A methionine flanked by a histidine and an aspartate marks the site considered here on 2-C-methyl-D-erythritol 2,4-cyclodiphosphate synthase, where two helical segments and the loop between them face an 83-residue minibinder. Every structure described is computed, and every statement about binding comes from assessing those modelled interfaces rather than from measurement.

Target sequence: MRIGHGFDVHKFGGEGPLVIGGVRIPYTQGLLAHSDGDVVLHAVTDALLGAAALGDIGKLFPDTDPAFKGADSRGLLREAWRRINDKGYQLGNLDVTIIAQAPKMAPHIPQMRVNLAEDLQCHMDDVNVKATTTEQLGFTGRGEGIACEAVALLVKKETGEIVAW

Starting binder sequence: RDPFANPALAREFRRYVNELGRRFAAGERISRRDFVREVRRIMRKYGFHLSRRQGERAFDFARDSGFNYKLVRAYVRSAFRHR

The predicted pose of the binder on its target:
């Protein structure tokens, strides 16, 4: 078994929509980023890459590479996942924590779990997403940006075995 | 493979979940046992087998998502993915 951790932060700025976990959330601002600014998908991608010892999203998809400028974060996640699968790994489980004062994430979490499970081609019970505030403390509490942490467990693919729910 | 590629299954499942969504929105408590029995019956009718445990976990997700058909469908579909 192998573990990985991902962490991503983006500053609020510009006009929406806000895209978090592949969900377009109505809000007055978006996130400032080279890509679509999806802190959840970025943190998840880094966690998976870390668990596979493949570096991080910036190594695999450099901002300086015009092939990836403005790239869809779900597309980057799927490509990272394909490479991880090719190395003989499958998902054990994924746990995500969104750190934001606003907007409320809870109504959107079920769809985020659907999106992640689709991209990772896994059972939805292998994917958890949760959100917390920082009690108005720090940059997240002041509403300056959104942070996300992700933890992923990778297991080796097992030949001939049926993986039960 | 995808149970919801069968249009008859999809229609029957959607009708049932949408009915539960209306009852839930009206304040009714939806029976876990009835949900698990009916979902398992619908799926089995079209050759897809959910365990009782899978049905119970589907109920928990369905209730937490307000019995939204597309979300519940996505959850049940994910039970037939291979690792």
């Amino acid at each position: 078994m192998r573990i990985g951790h991902g962490f991503d932060v983006h500053k609020f700025g510009g006009e929406g929509p806000l895209v978090i976990g592949g969900v377009r959330i109505p809000y007055t601002q978006g996130l400032l980023a080279h890509s679509d600014g999806d802190v959840v998908l970025h943190a998840v991608t880094d966690a998976l890459l870390g668990a596979a010892a493949l570096g991080d999203i910036g190594k695999l998809f450099p901002d300086t590479d015009p092939a990836f400028k403005g790239a869809d974060s779900r597309g980057l996640l799927r490509e990272a996942w394909r490479r991880i699968n090719d190395k003989g790994y499958q998902l054990g489980n994924l746990d995500v924590t969104i750190i934001a004062q606003a907007p409320k994430m809870a109504p959107h979490i079920p769809q985020m779990r659907v999106n992640l499970a689709e991209d990772l081609q896994c059972h939805m019970d292998d994917v958890n997403v949760k959100a917390t505030t920082t009690e108005q403390l720090g940059f997240t509490g002041r509403g300056e940006g959104i942070a996300c942490e992700a933890v992923a467990l990778l297991v080796k693919k097992e030949t001939g075995e049926i993986v039960a729910w | 493979r995808d149970p919801f590629a069968n249009p008859a299954l999809a229609r029957e499942f959607r009708r049932y979940v949408n009915e539960l969504g209306r009852r839930f929105a009206a304040g009714e408590r939806i029976s876990r046992r009835d949900f698990v029995r009916e979902v398992r019956r619908i799926m089995r009718k079209y050759g897809f087998h959910l365990s009782r445990r899978q049905g119970e976990r589907a109920f928990d997700f369905a209730r937490d998502s307000g019995f939204n058909y597309k979300l519940v469908r996505a959850y049940v579909r994910s039970a037939f993915r291979h690792r």

The starting design, which serves as the first lead, meets the target mainly through helices 3 and 4. Binder residues F61, S65 and L71 surround target P110, binder A74 rests on target V114, and binder R57, Y75 and S78 line the target stretch H123–M124–D125.

Round 1 combines Q54→M and Y75→G, and the pair is predicted to weaken binding. On helix 3, M54 keeps the glutamine's contact with target W165 and adds H123. On helix 4, Y75 lies against target H123, M124 and D125 and hydrogen-bonds to D125, whereas glycine only grazes M124. Binder F61 gains target V114. Losing the tyrosine plausibly outweighs these additions, although the two substitutions are not separated.

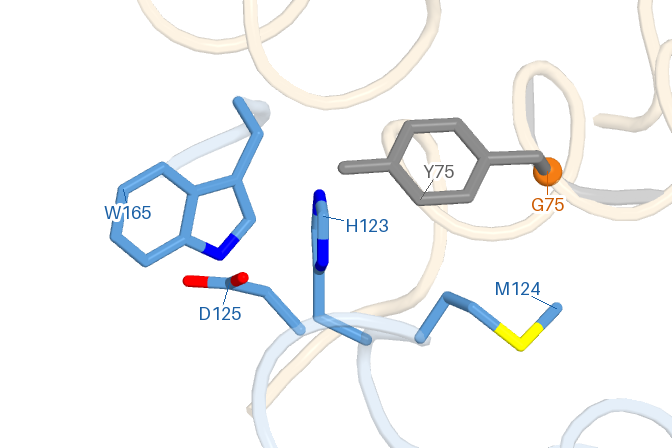
Y75→G beside target H123, M124, D125 and W165, with the old side chain gray, the new one orange and target residues blue. These views use one predicted model apiece and draw its polar contacts as dashes; only those that persist from model to model count as bonds in the text.

In round 2, F61→I scores far below the current lead. The phenylalanine on helix 3 spans target P110 and M124, but with isoleucine the binder cannot be placed reliably. A shorter, branched side chain probably cannot bridge the two as the ring does.

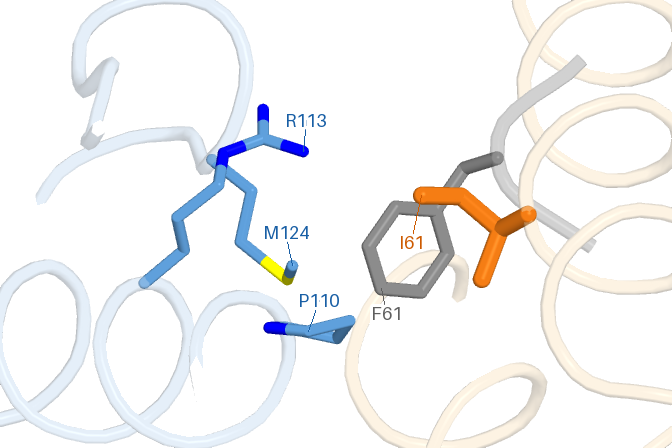
F61→I with target P110, R113 and M124.

Round 3 pairs R14→E with S65→A and is predicted to strengthen binding, so this variant becomes the current lead. Position 14, on helix 1, has no consistent target contact with either side chain. On helix 3, alanine touches target P110 just as serine does. A methyl group may suit the nonpolar proline ring better than a hydroxyl, but this round alone cannot assign the gain.

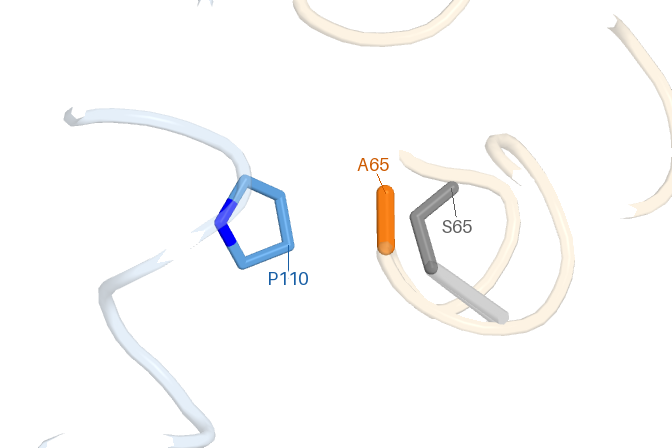
S65→A next to target P110.

R57→E, in round 4, is strongly disfavored by the calculation. The arginine on helix 3 lies against target D125 and W165 and forms a salt bridge with D125. Glutamate instead brings a negative charge close to that aspartate, presumably turning attraction into repulsion.

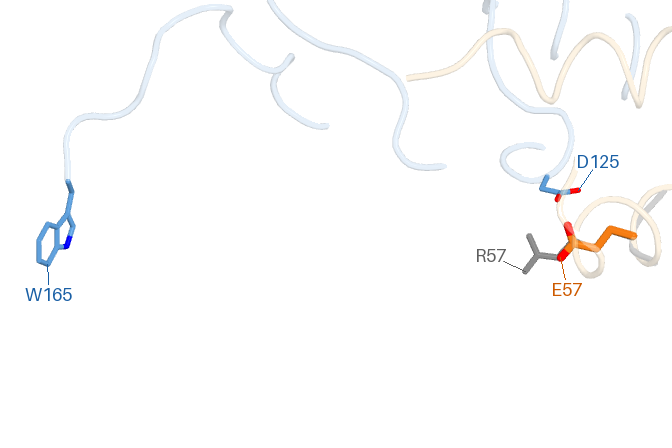
R57→E near target D125 and W165.

With S78→N in round 5, the design is predicted to bind more tightly, and the substitution is carried forward. Both side chains, on helix 4, contact target H123 and M124 and hydrogen-bond to the M124 backbone. Asparagine gives up a backbone hydrogen bond to H123 but adds a bond to the backbone of target C122, suggesting that its amide is well spaced to bridge two main-chain groups. Nearby, binder H82 settles against target Q121, C122 and H123, while binder R81 loses its contact with Q121 and its bonds to the target backbone at A117 and C122.

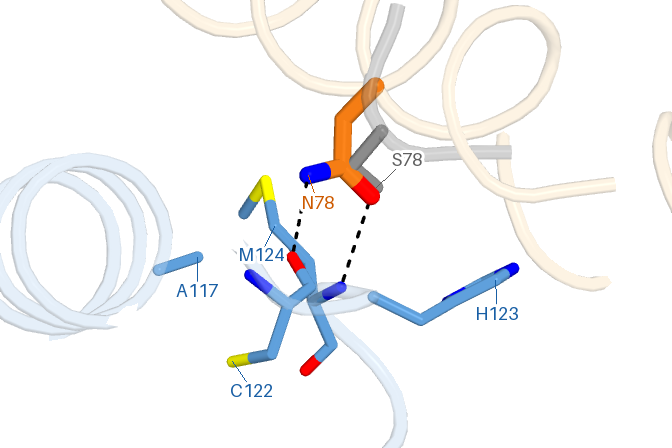
S78→N with target A117, C122, H123 and M124.

Round 6 introduces R57→K and N78→W, which together are predicted to weaken binding sharply. Lysine preserves the salt bridge to target D125 but not the packing against it. Tryptophan lies along target Q121, C122 and H123 without either of the asparagine's hydrogen bonds, and binder H82 loses Q121 and C122. The bulky ring may displace its neighbor, though the lysine could share the cost.

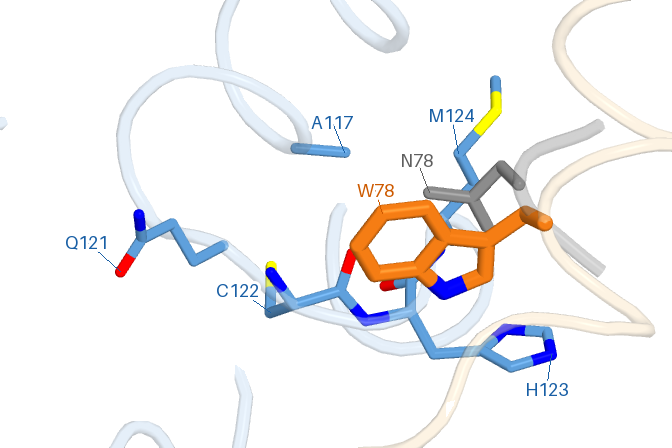
N78→W with target A117 and Q121 through M124.

The Y75→L variant of round 7 scores far below the current lead. Leucine still touches target M124 and reaches W165, but the tyrosine's packing and hydrogen bond with target D125 disappear. This single substitution suggests that a nonpolar contact is not enough here, and that the ring's reach and hydroxyl matter.

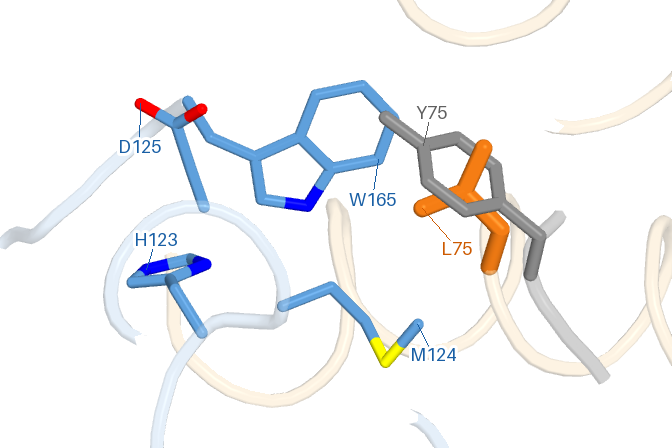
Y75→L among target H123, M124, D125 and W165.

In round 8, the calculation strongly disfavors D64→E together with A74→V. On helix 3, glutamate rests against target P110, which aspartate only brushes, and on helix 4, valine adds target M124 to the alanine's contact with V114. However, the binder shifts: its R57 stops packing against target D125, and its N78 loses both bonds to the target backbone. Added bulk at either position may push the helices out of register.

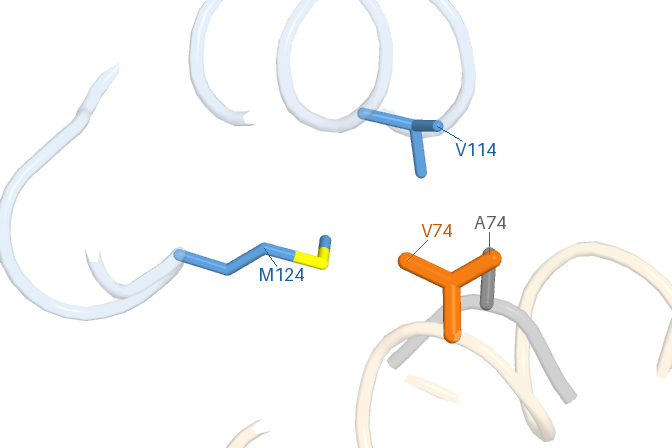
A74→V beside target V114 and M124.

Round 9 tests N78→H, and the variant is predicted to bind much more weakly. Histidine contacts target A117 and M124 and retains the hydrogen bond to the C122 backbone, but not the one to M124. Binder H82 also loses target H123. The ring apparently cannot reproduce the amide's bonding geometry.

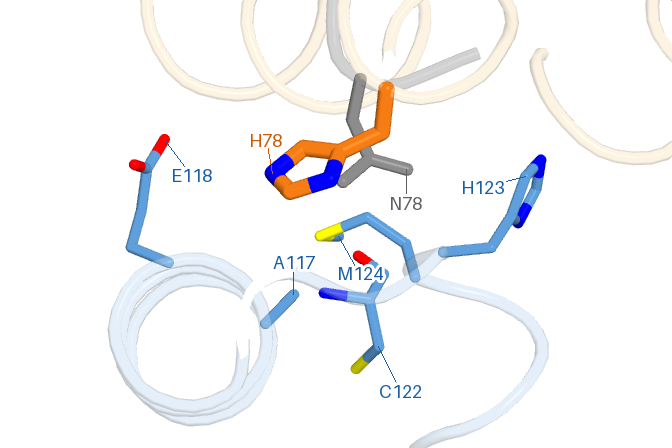
N78→H with target A117, E118, C122, H123 and M124.

E14→R and D60→E, in round 10, leave predicted binding essentially unchanged, and the current lead stays. Neither position, on helices 1 and 3 respectively, engages the target consistently before or after. Since restoring arginine has no evident cost, S65→A is the likelier source of the gain in round 3, although the accompanying D60→E prevents a clean comparison.

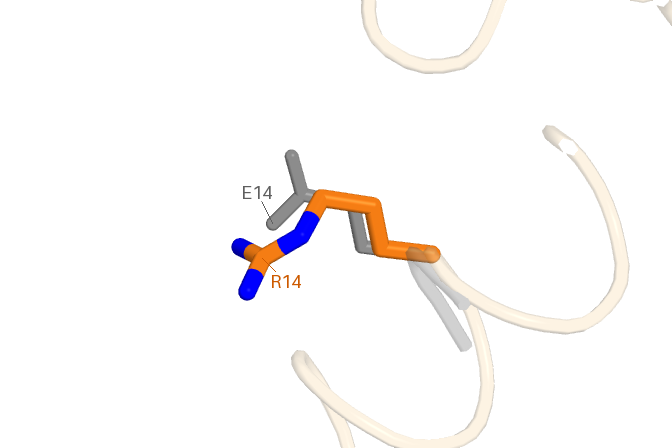
E14→R, with no target residue near enough to be drawn.

Round 11 makes the substitution A65→R, which scores far below the current lead. Alanine sits directly against target P110, whereas the arginine variant yields no dependable model of the complex. A long, charged side chain is probably hard to accommodate at so close a contact.

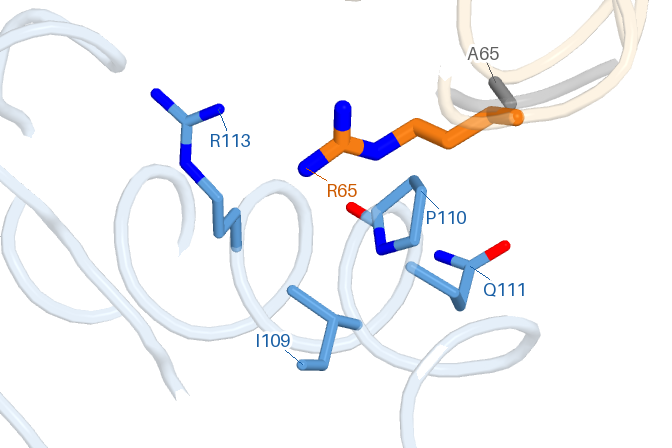
A65→R laid onto the earlier design's pose, with target I109, P110, Q111 and R113.

In round 12, L71→Y with N78→I is predicted to weaken binding greatly. In the current lead, L71 on helix 4 contacts target P110 and Q111, and N78 bonds to the target backbone. The variant's placement is too uncertain for its contacts to be read. An isoleucine side chain cannot form hydrogen bonds and tyrosine may crowd the proline, so either could be responsible.

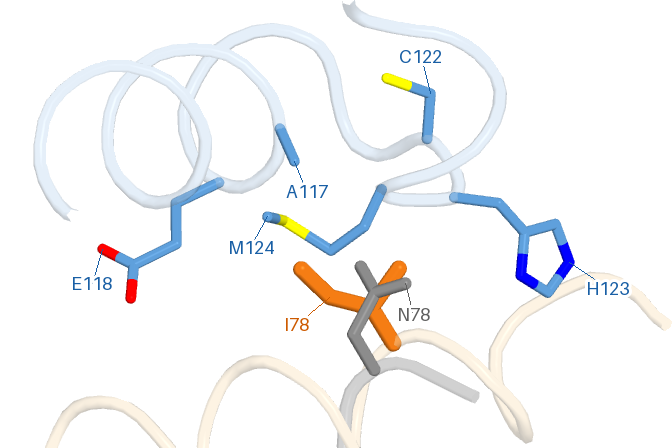
N78→I with target A117, E118, C122, H123 and M124.

Round 13 joins L71→V to Y75→R, a combination heavily disfavored by the calculation. Again, no trustworthy arrangement of the two chains emerges. Valine may fall short of target P110 and Q111, and arginine, although opposite in charge to target D125, may not replace the tyrosine's packing against M124. Their separate effects remain unknown.

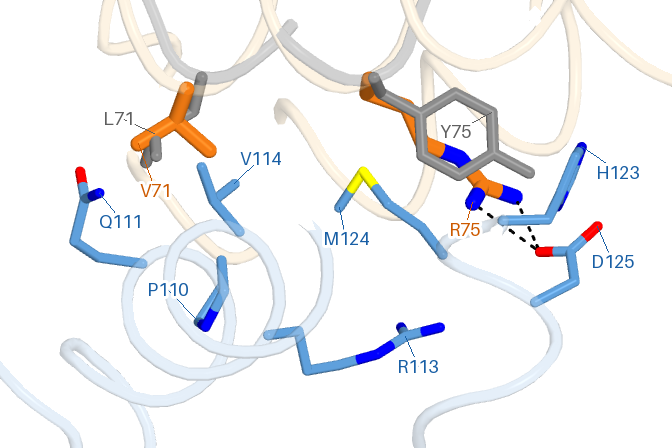
Y75→R and L71→V with target residues including P110, Q111, M124 and D125.

Carrying A74→I and H82→S, the variant of round 14 is predicted to bind far more weakly. Isoleucine keeps the contact with target V114, but serine, in the binder's terminal loop, gives up the histidine's contacts with target Q121, C122 and H123. Binder L71 loses target P110, and binder N78 exchanges its bond to C122 for a backbone hydrogen bond to H123. A new salt bridge between binder R83 and target D126 appears not to compensate. Crowding at position 74 and loss of the histidine are both plausible causes.

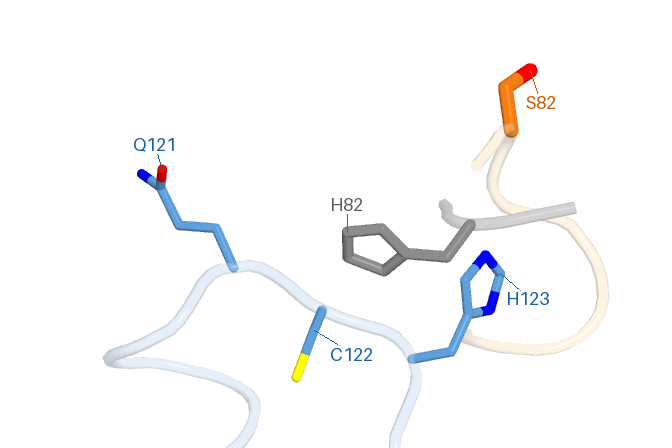
H82→S beside target Q121, C122 and H123.

In round 15, F61→R and A79→R together score far below the current lead. Binder F61 contacts target P110 and M124, while A79 on helix 4 scarcely reaches target H123. With both arginines present, the binder's position is unresolved. Placing a charge in the phenylalanine's nonpolar seat is a likely cause, consistent with the sensitivity seen in round 2, but A79→R may contribute.

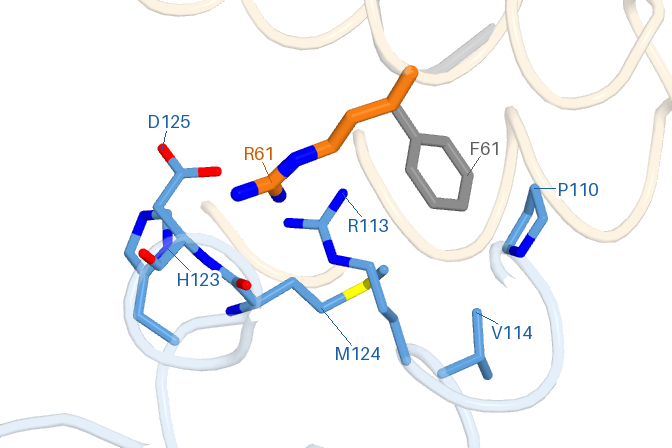
F61→R laid onto the earlier design's pose, with target residues including P110, R113, V114 and M124.

The best design overall is that of round 5, which carries R14→E, S65→A and S78→N. It is predicted to bind far more tightly than the starting design, and its interface is modelled with confidence.

Final binder sequence: RDPFANPALAREFERYVNELGRRFAAGERISRRDFVREVRRIMRKYGFHLSRRQGERAFDFARDAGFNYKLVRAYVRNAFRHR

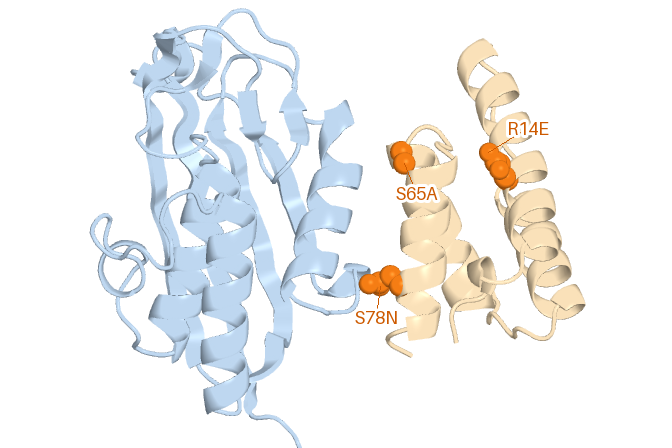
The whole final complex, with the target pale blue, the binder pale orange and the side chains that differ from the start as orange spheres.

For this target, the predictions favor a close nonpolar fit over P110, V114 and M124, supplied by an aromatic ring at binder position 61, leucine at 71 and small residues such as alanine at 65 and 74. At target D125, they favor a salt bridge from binder R57 together with a hydrogen bond from binder Y75. Along target Q121 to M124, they favor asparagine at binder position 78, bonding to the backbone at both C122 and M124, with histidine at 82 packed alongside. The evidence for positions 71, 74 and 82 is less direct, since each changes only in combination. The calculation disfavors a negative charge facing target D125, removal of either aromatic ring, arginine beside target P110, and bulky or nonpolar replacements for the asparagine. Larger side chains that add contacts are not favored when the modelled hydrogen bonds to the target backbone are lost in exchange.